The target was a PH domain-containing protein.

Target sequence: MNDVTLMKDTIISYDLENISSEGAEAIVAYKNRIASKATINIYGETGKIIITYSFKKNIISVQEEIISYAPLLNEDSLMVIPISKISYFIDYKGHLKGEKGISYTDIFKNFIEIVPLNI

Starting nanobody (VHH), numbered sequentially along the chain: QVQLQESGGGLVQPGGSLRLSCAASGFTLSTKTMYWVRQAPEKGLEWVSTISASRGRTYYKDSVKGRFTVSRDNAKNTLYLQMNSLKPEDAAQYYCATERDITDPLIMYRGQGTQVTVSS

Here is the predicted structure of the unmutated complex.
Amino acid sequence: MNDVTLMKDTIISYDLENISSEGAEAIVAYKNRIASKATINIYGETGKIIITYSFKKNIISVQEEIISYAPLLNEDSLMVIPISKISYFIDYKGHLKGEKGISYTDIFKNFIEIVPLNI
Amino acid sequence: QVQLQESGGGLVQPGGSLRLSCAASGFTLSTKTMYWVRQAPEKGLEWVSTISASRGRTYYKDSVKGRFTVSRDNAKNTLYLQMNSLKPEDAAQYYCATERDITDPLIMYRGQGTQVTVSS
């Protein structure tokens, strides 16, 4: 009777139409109906940006990866996509915490317009 | 062994249509995010469209939105790009692609490509 009526974890995807006309997708993991992690793919003409939010009590840990599409070499069957990575923290109002003046993709307010942090 | 094979390119007049196919082998196409990219002479590699593995959501570069449709047929393990209202700027070698590993997105598999030519 008590062994499986609770759904502890679920993964929900969202279209983030308010980021750009080319689109972004958020894949959000919920634990006990509370958002624990979100992965956001922002598509662009020459590459994509991957933003990962890890939600903690009073702070959000953010990892931002920038992937650029590289020119294809004839004899390779693989595309090489260079990465750059940065990490930072924001609060639940989207304000940067810690070192100021870093260049980052500030989309948190757009994200919470569509994605509930509690379901 | 992962292999992707594009087909369906050809010569078409402006305003015409083509459907590109991408036959996948060595993996189940629906378990991976799939991309259409293209390369024209004098331009670098451009992203055209994505269909996600999760719920199969689709995304498009702005200049093709409303004209191109990406889809997949899981029974045939084949990805499609329906291209309508083609313009001269759409002429390119088109490739389908997927990431080698979900944990290592730096390396993608692609096919040999298929040529789309748009001329009056």

All structures and binding outcomes described here were computed rather than measured.

## Variant 1: Y59F

Y59F removed the hydroxyl from Tyr59 in the binder's CDR2, which lay against target Gly23, Ala24, Glu25 and Tyr43. The variant came out behind the starting design in the prediction and was dropped. It could not be placed reliably on the target. The hydroxyl apparently mattered, although the starting contacts did not show why.

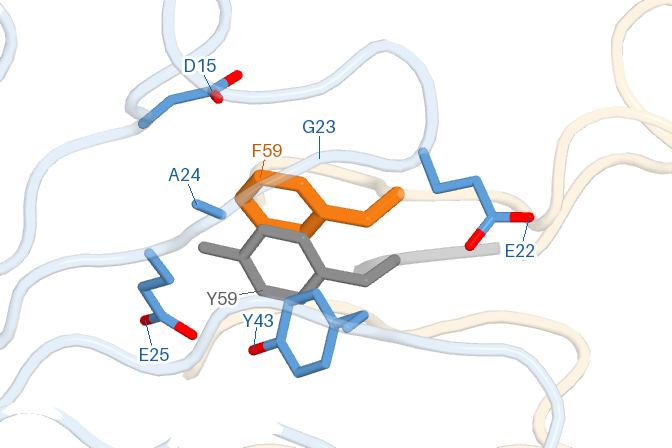
Y59F near target Gly23, Ala24, Glu25 and Tyr43, with the old side chain gray, the new one orange and target residues blue. The close-ups each come from a single predicted structure, whose polar contacts are dashed; the text counts only contacts that most of the models share.

## Variant 2: R57Y

R57Y replaced CDR2 residue Arg57, which touched target Asp15 and formed a salt bridge with it. Predicted affinity was far higher, and this variant became the running best.

Tyr57 spread across target Ser13, Tyr14, Asp15 and Glu25 and hydrogen-bonded to the Ser13 backbone. Elsewhere, binder Tyr59 gained a hydrogen bond to the backbone of target Ala24, while binder Trp47 and Ile107 reached target Glu45 and Leu73, respectively. A broad ring probably suited these strand residues better than a flexible, charged chain.

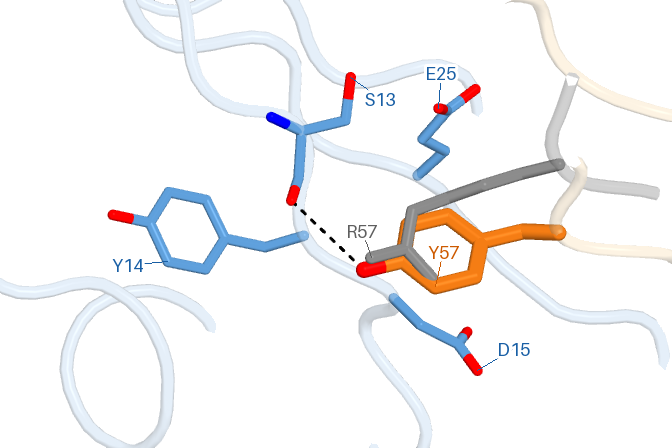
R57Y beside target Ser13, Tyr14, Asp15 and Glu25.

## Variant 3: L106P

L106P altered CDR3, where Leu106 touched target Pro82 and shared a backbone hydrogen bond with target Val80. The mutation was predicted to be very damaging and was not kept. No dependable complex emerged. Proline lacks an amide hydrogen and restricts the backbone, so it probably disrupted the pairing with the target strand.

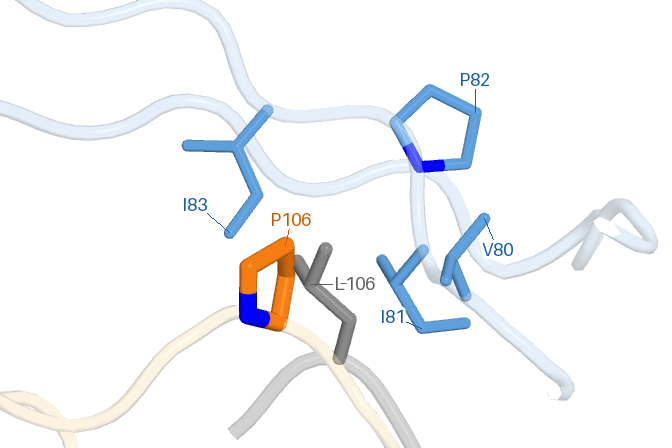
L106P with target Val80, Ile81, Pro82 and Ile83.

## Variant 4: Y57R/I107V/Y109L

Y57R/I107V/Y109L removed the ring covering target Ser13 to Asp15 and Glu25, shortened binder Ile107 beside target Leu73, and replaced binder Tyr109, which grazed target Asp76. The combination fell far behind the running best in the prediction and was discarded. Its binding position was uncertain. Reversing the favorable R57Y was a likely cause, but the CDR3 mutations may also have contributed.

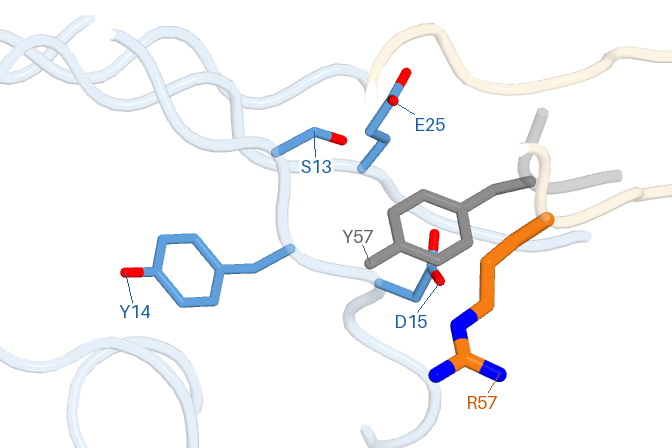
Y57R with target Ser13, Tyr14, Asp15 and Glu25.

## Variant 5: A97V/I107W

A97V/I107W enlarged two CDR3 residues: Ala97, just within reach of target Leu78, and Ile107, which rested on target Leu73. Predicted affinity was lower, so neither mutation was kept.

Val97 made no consistent contact, and Trp107 lay against target Met79 instead. Binder Trp47 lost its contacts with target Gly44 and Glu45, and binder Tyr57 lost target Glu25. These distant losses suggested that added bulk at either position had shifted the nanobody.

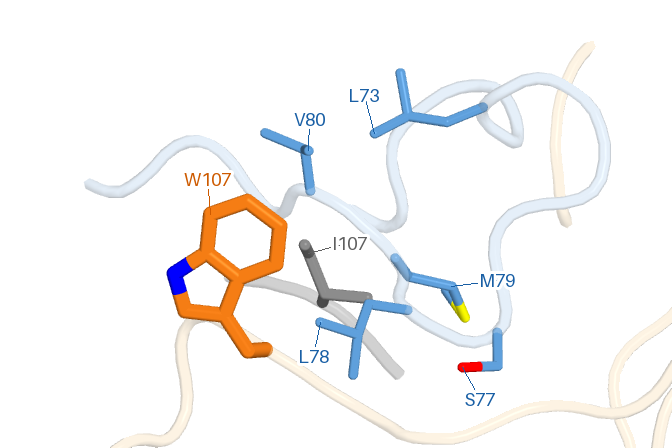
I107W among target Leu73, Ser77, Leu78, Met79 and Val80.

## Variant 6: E99Y

E99Y put a neutral ring in place of CDR3 residue Glu99, the salt-bridge partner of target Lys48. The prediction placed it far behind, and Glu99 stayed. The variant found no reliable arrangement on the target, plausibly because tyrosine could not balance the lysine's charge and needed more room.

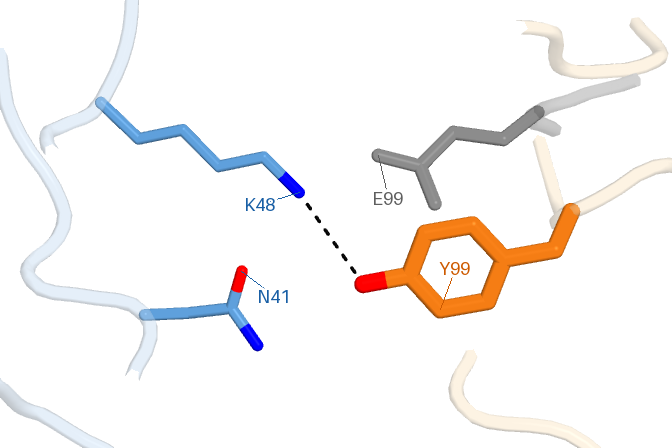
E99Y near target Asn41 and Lys48.

## Variant 7: I107L

I107L exchanged binder Ile107, in contact with target Leu73, for its isomer. This was predicted to be highly damaging, and the running best stood. Without a trustworthy complex, contacts could not explain the result. Isoleucine branches closer to the backbone and favors extended conformations, which may have helped shape this part of CDR3.

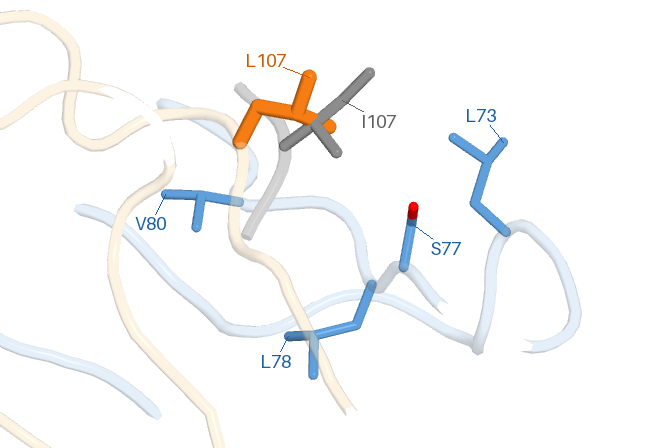
I107L laid onto the earlier design's pose, near target Leu73, Ser77, Leu78 and Val80.

## Variant 8: Y57F/M108W/Y109K

Y57F/M108W/Y109K changed both CDR2 and CDR3. Binder Tyr57 had hydrogen-bonded to the backbone of target Ser13. Binder Met108 lay against target Tyr69, Leu78 and Val80, pairing its backbone with Leu78, and binder Tyr109 skimmed target Asp76. The variant came out ahead in the prediction and became the running best.

Phe57 lost the hydrogen bond but covered the same residues, suggesting that the ring mattered more than the hydroxyl. Trp108 kept methionine's contacts while offering a larger hydrophobic surface, and Lys109 formed a salt bridge with Asp76. Binder Tyr35 also gained contact with target Tyr43. Either CDR3 mutation could have helped, but neither was tested alone.

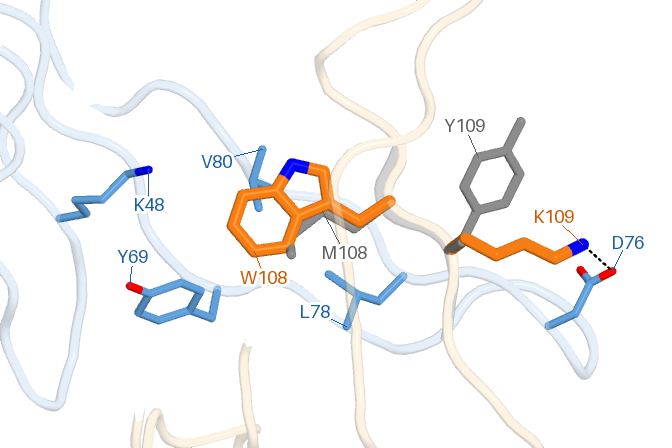
M108W/Y109K with target Tyr69, Asp76, Leu78 and Val80.

## Variant 9: R55K/F57R

R55K/F57R changed binder Arg55, hydrogen-bonded to the backbone of target Ser13, and binder Phe57, which covered target Ser13 to Asp15 and Glu25. The pair lowered predicted affinity and was set aside.

Lys55 only brushed Ser13. Arg57 hydrogen-bonded to Ser13, touched Tyr14 and Asp15, and formed a salt bridge with Glu25. Thus new polar contacts did not guarantee a gain. The result fitted a preference for a ring at position 57, although losing Arg55 may also have cost something.

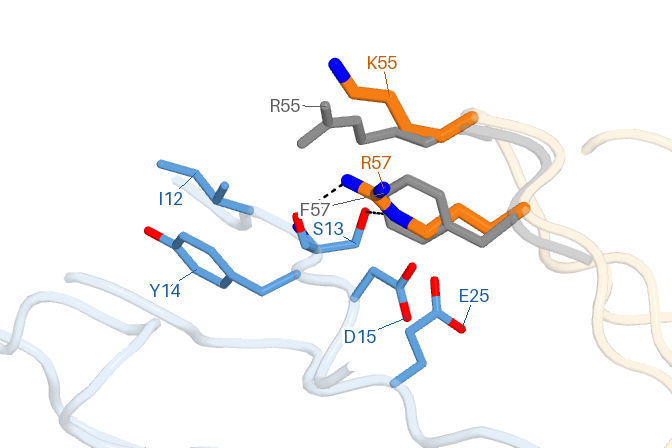
R55K/F57R beside target Ser13, Tyr14, Asp15 and Glu25.

## Variant 10: Y35W/R55D

Y35W/R55D enlarged CDR1 residue Tyr35, which touched target Tyr43 and hydrogen-bonded to target Lys48, and reversed the charge of binder Arg55 beside target Ser13. Predicted affinity was much lower, and both mutations were dropped. The complex could not be modelled with confidence. Tryptophan lacks tyrosine's hydroxyl, and aspartate cannot donate hydrogen bonds as arginine does, so either could have been responsible.

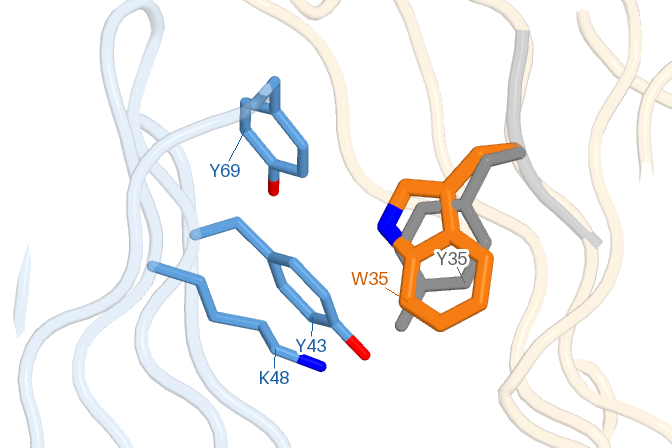
Y35W laid onto the earlier design's pose, with target Tyr43, Lys48 and Tyr69.

## Variant 11: P105S/L106V

P105S/L106V replaced binder Pro105, at the edge of target Val80, and binder Leu106, which leaned on target Val80 and Pro82. It came out far behind in the prediction and went no further.

Ser105 had no stable contact. Val106 retained both backbone pairing and contact with Val80 but no longer reached Pro82. Shorter reach, a looser loop without proline, or both may have explained the loss.

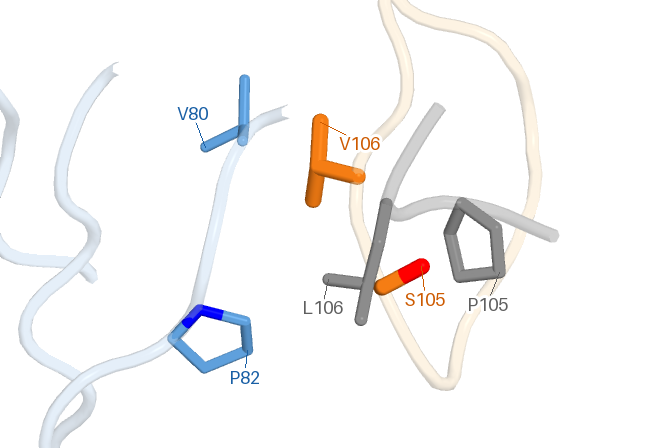
P105S/L106V next to target Val80 and Pro82.

## Variant 12: L106T

L106T alone made the binder side chain facing target Val80 and Pro82 smaller and more polar. It was predicted to be damaging, so leucine remained. Thr106 preserved the backbone hydrogen bond but lost the packing against both residues, and binder Lys109 sat less closely against target Asp76. Backbone pairing apparently needed support from a side chain covering this hydrophobic patch.

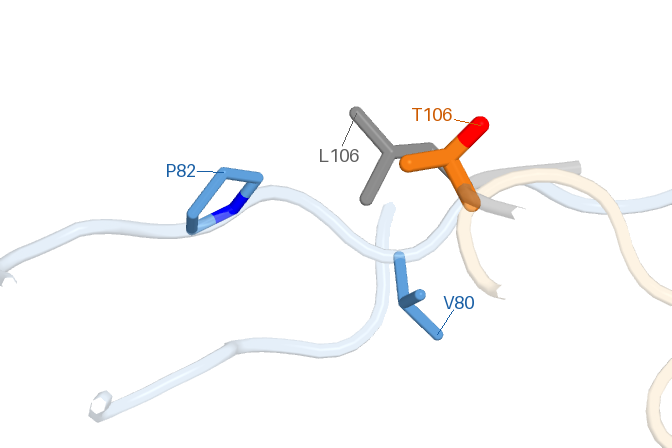
L106T facing target Val80 and Pro82.

## Variant 13: L106Y/K109H

L106Y/K109H placed a ring where binder Leu106 met target Val80 and Pro82, and replaced binder Lys109, the salt-bridge partner of target Asp76. Together the mutations were predicted to be advantageous, and both entered the running best.

Tyr106 kept leucine's contacts and extended to target Glu65, touching it and forming a hydrogen bond. His109 only grazed Asp76. A hydrophobic ring with a polar tip plausibly suited position 106, though its effect was not isolated. The salt bridge at position 109 appeared dispensable here.

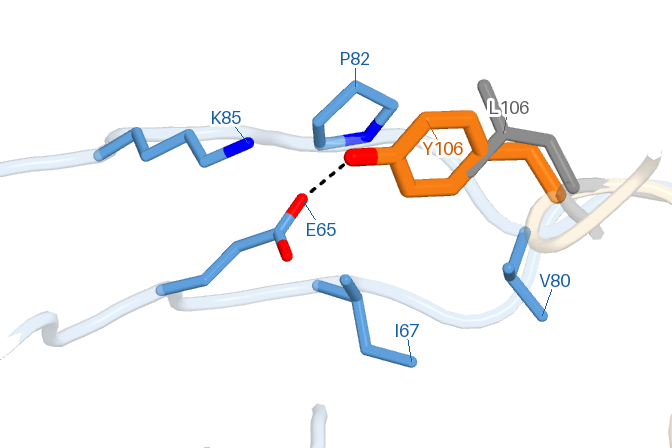
L106Y among target Glu65, Ile67, Val80, Pro82 and Lys85.

## Variant 14: T50I/H109L

T50I/H109L introduced hydrophobic side chains at CDR2 residue Thr50, which touched target Tyr43, and at binder His109, near target Asp76. Predicted affinity dropped sharply, leaving the running best unchanged.

Ile50 still met Tyr43, Leu109 skimmed target Asp76 and Ser77, and binder Ile107 lost target Leu73. Leucine may have been a poor match for its polar neighbors, but these modest changes did not explain so large a drop.

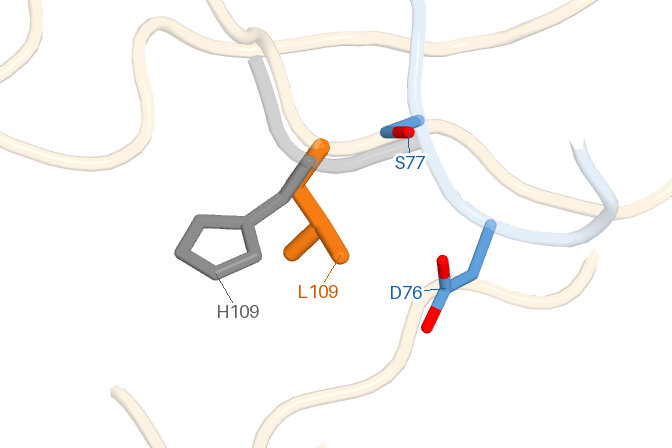
H109L beside target Asp76 and Ser77.

## Variant 15: R100P/I107K/W108A

R100P/I107K/W108A altered CDR3, where Arg100 brushed target Ser77, Ile107 touched target Leu73, and Trp108 covered target Tyr69, Leu78 and Val80. The variant finished far behind in the prediction and was discarded.

Pro100 scarcely reached Val80, and Lys107 lay against Ser77 rather than Leu73. Ala108 kept only the contact and backbone pairing with Leu78. Binder Tyr106 also lost its hold on target Glu65 and its packing against Val80. Reduced hydrophobic coverage was a likely cause, perhaps compounded by proline reshaping the loop.

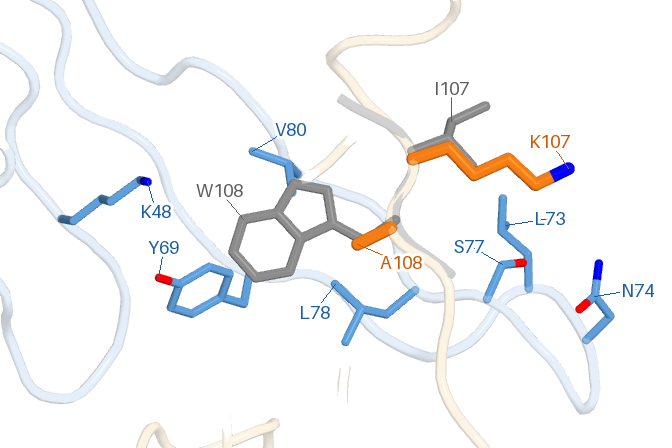
I107K/W108A with target Tyr69, Leu73, Ser77, Leu78 and Val80.

## Variant 16: Y106M/I107R/H109R

Y106M/I107R/H109R replaced the binder's Tyr106 against target Glu65, Val80 and Pro82, its Ile107 against target Leu73, and its His109 near target Asp76. The set was predicted to be severely damaging and was not retained.

Met106 kept only the backbone hydrogen bond, Arg107 moved to target Ser77, and Arg109 formed a salt bridge with Asp76. That charge pair apparently could not make up for the contacts lost at positions 106 and 107.

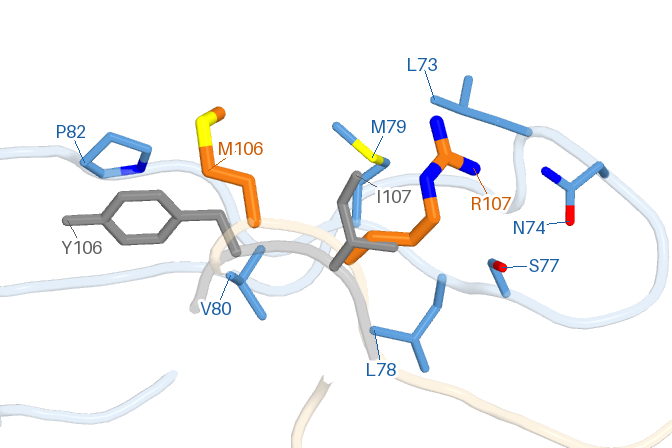
Y106M/I107R near target Leu73, Ser77, Val80 and Pro82.

## Variant 17: T33M/Y59M/P105M

T33M/Y59M/P105M changed binder Thr33 and Pro105, which lightly touched target Tyr43 and Val80, respectively, along with binder Tyr59. That tyrosine lay against target Asp15, Gly23 to Glu25 and Tyr43, hydrogen-bonding to Asp15 and the Ala24 backbone. Predicted affinity was far lower, and the running best held. No convincing binding arrangement emerged. Losing the well-connected Tyr59 was the likeliest cause, although the three effects could not be separated.

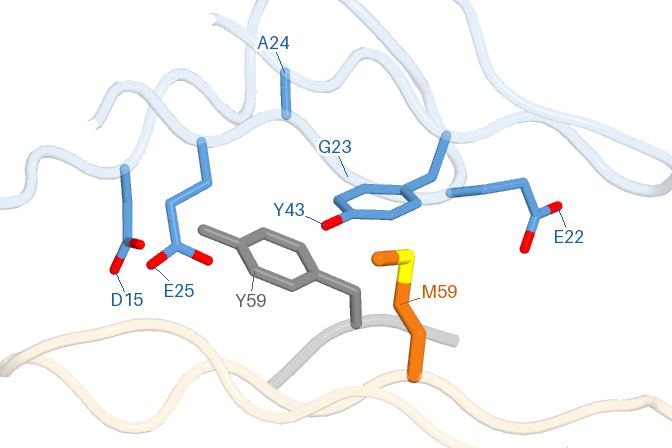
Y59M with target Asp15, Gly23, Ala24, Glu25 and Tyr43.

## Variant 18: Y35S/S52N/Y59F

Y35S/S52N/Y59F changed three hydrogen-bonding binder residues: Tyr35, linked to target Lys48 and touching target Tyr43; Ser52, linked to target Glu25; and Tyr59, linked to target Asp15 and Ala24. The prediction put this variant far behind, and it was dropped.

Ser35 made no lasting contact, while Asn52 still bonded to Glu25. Phe59 kept the ring contacts without the hydrogen bonds, and binder Phe57 lost Glu25. Together with variant 1, this suggested that the Tyr59 hydroxyl mattered, and shortening Tyr35 may have added to the loss.

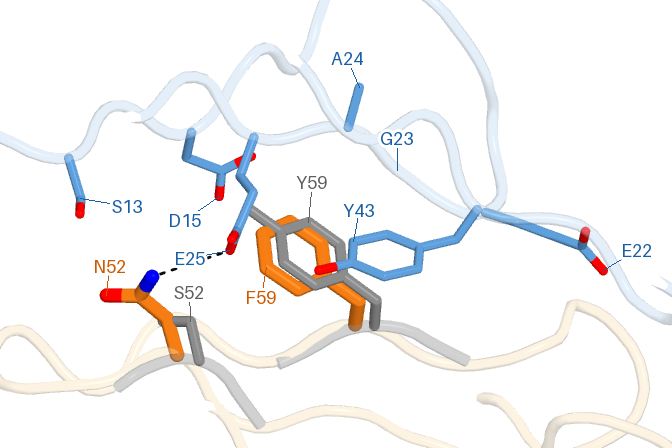
S52N/Y59F near target Asp15, Ala24, Glu25 and Tyr43.

## What the predictions favored

The best design overall was variant 13, which carried R57F/L106Y/M108W/Y109H relative to the start and had far higher predicted affinity.

Final sequence: QVQLQESGGGLVQPGGSLRLSCAASGFTLSTKTMYWVRQAPEKGLEWVSTISASRGFTYYKDSVKGRFTVSRDNAKNTLYLQMNSLKPEDAAQYYCATERDITDPYIWHRGQGTQVTVSS

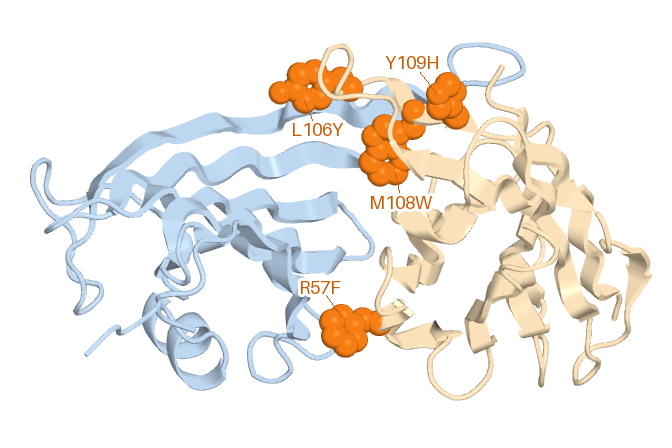
The whole final complex, with the target pale blue, the binder pale orange and side chains that differ from the start as orange spheres.

In CDR2, the predictions favored an aromatic ring at position 57, either phenylalanine or tyrosine, over target Ser13 to Asp15 and Glu25. At position 59 they favored tyrosine with its hydroxyl. Binder Ser52 and Arg55 supplied neighboring hydrogen bonds, while target Lys48 was best served by binder Glu99 and Tyr35.

In CDR3, the favored designs paired their backbone with target Leu78 and Val80 and covered the nearby surface with large side chains: tyrosine at 106, reaching target Glu65 and Pro82, and tryptophan at 108, against target Tyr69. Between them, binder Ile107 met target Leu73, and every variant that replaced it fell behind. Position 109 did not appear to need a salt bridge.

The framework also contributed to the modelled interface, though its preferences were untested. Binder Leu45 and Trp47 lay against target Tyr69, binder Lys61 paired with target Glu45, and binder Arg110 hydrogen-bonded to the target backbone from Asn74 to Ser77.

The predictions argued against arginine at 57, proline or small side chains at 106, removing the acid at 99, and combinations that traded hydrophobic coverage in CDR3 for charge. Even conservative mutations such as Y59F and I107L were predicted to be costly.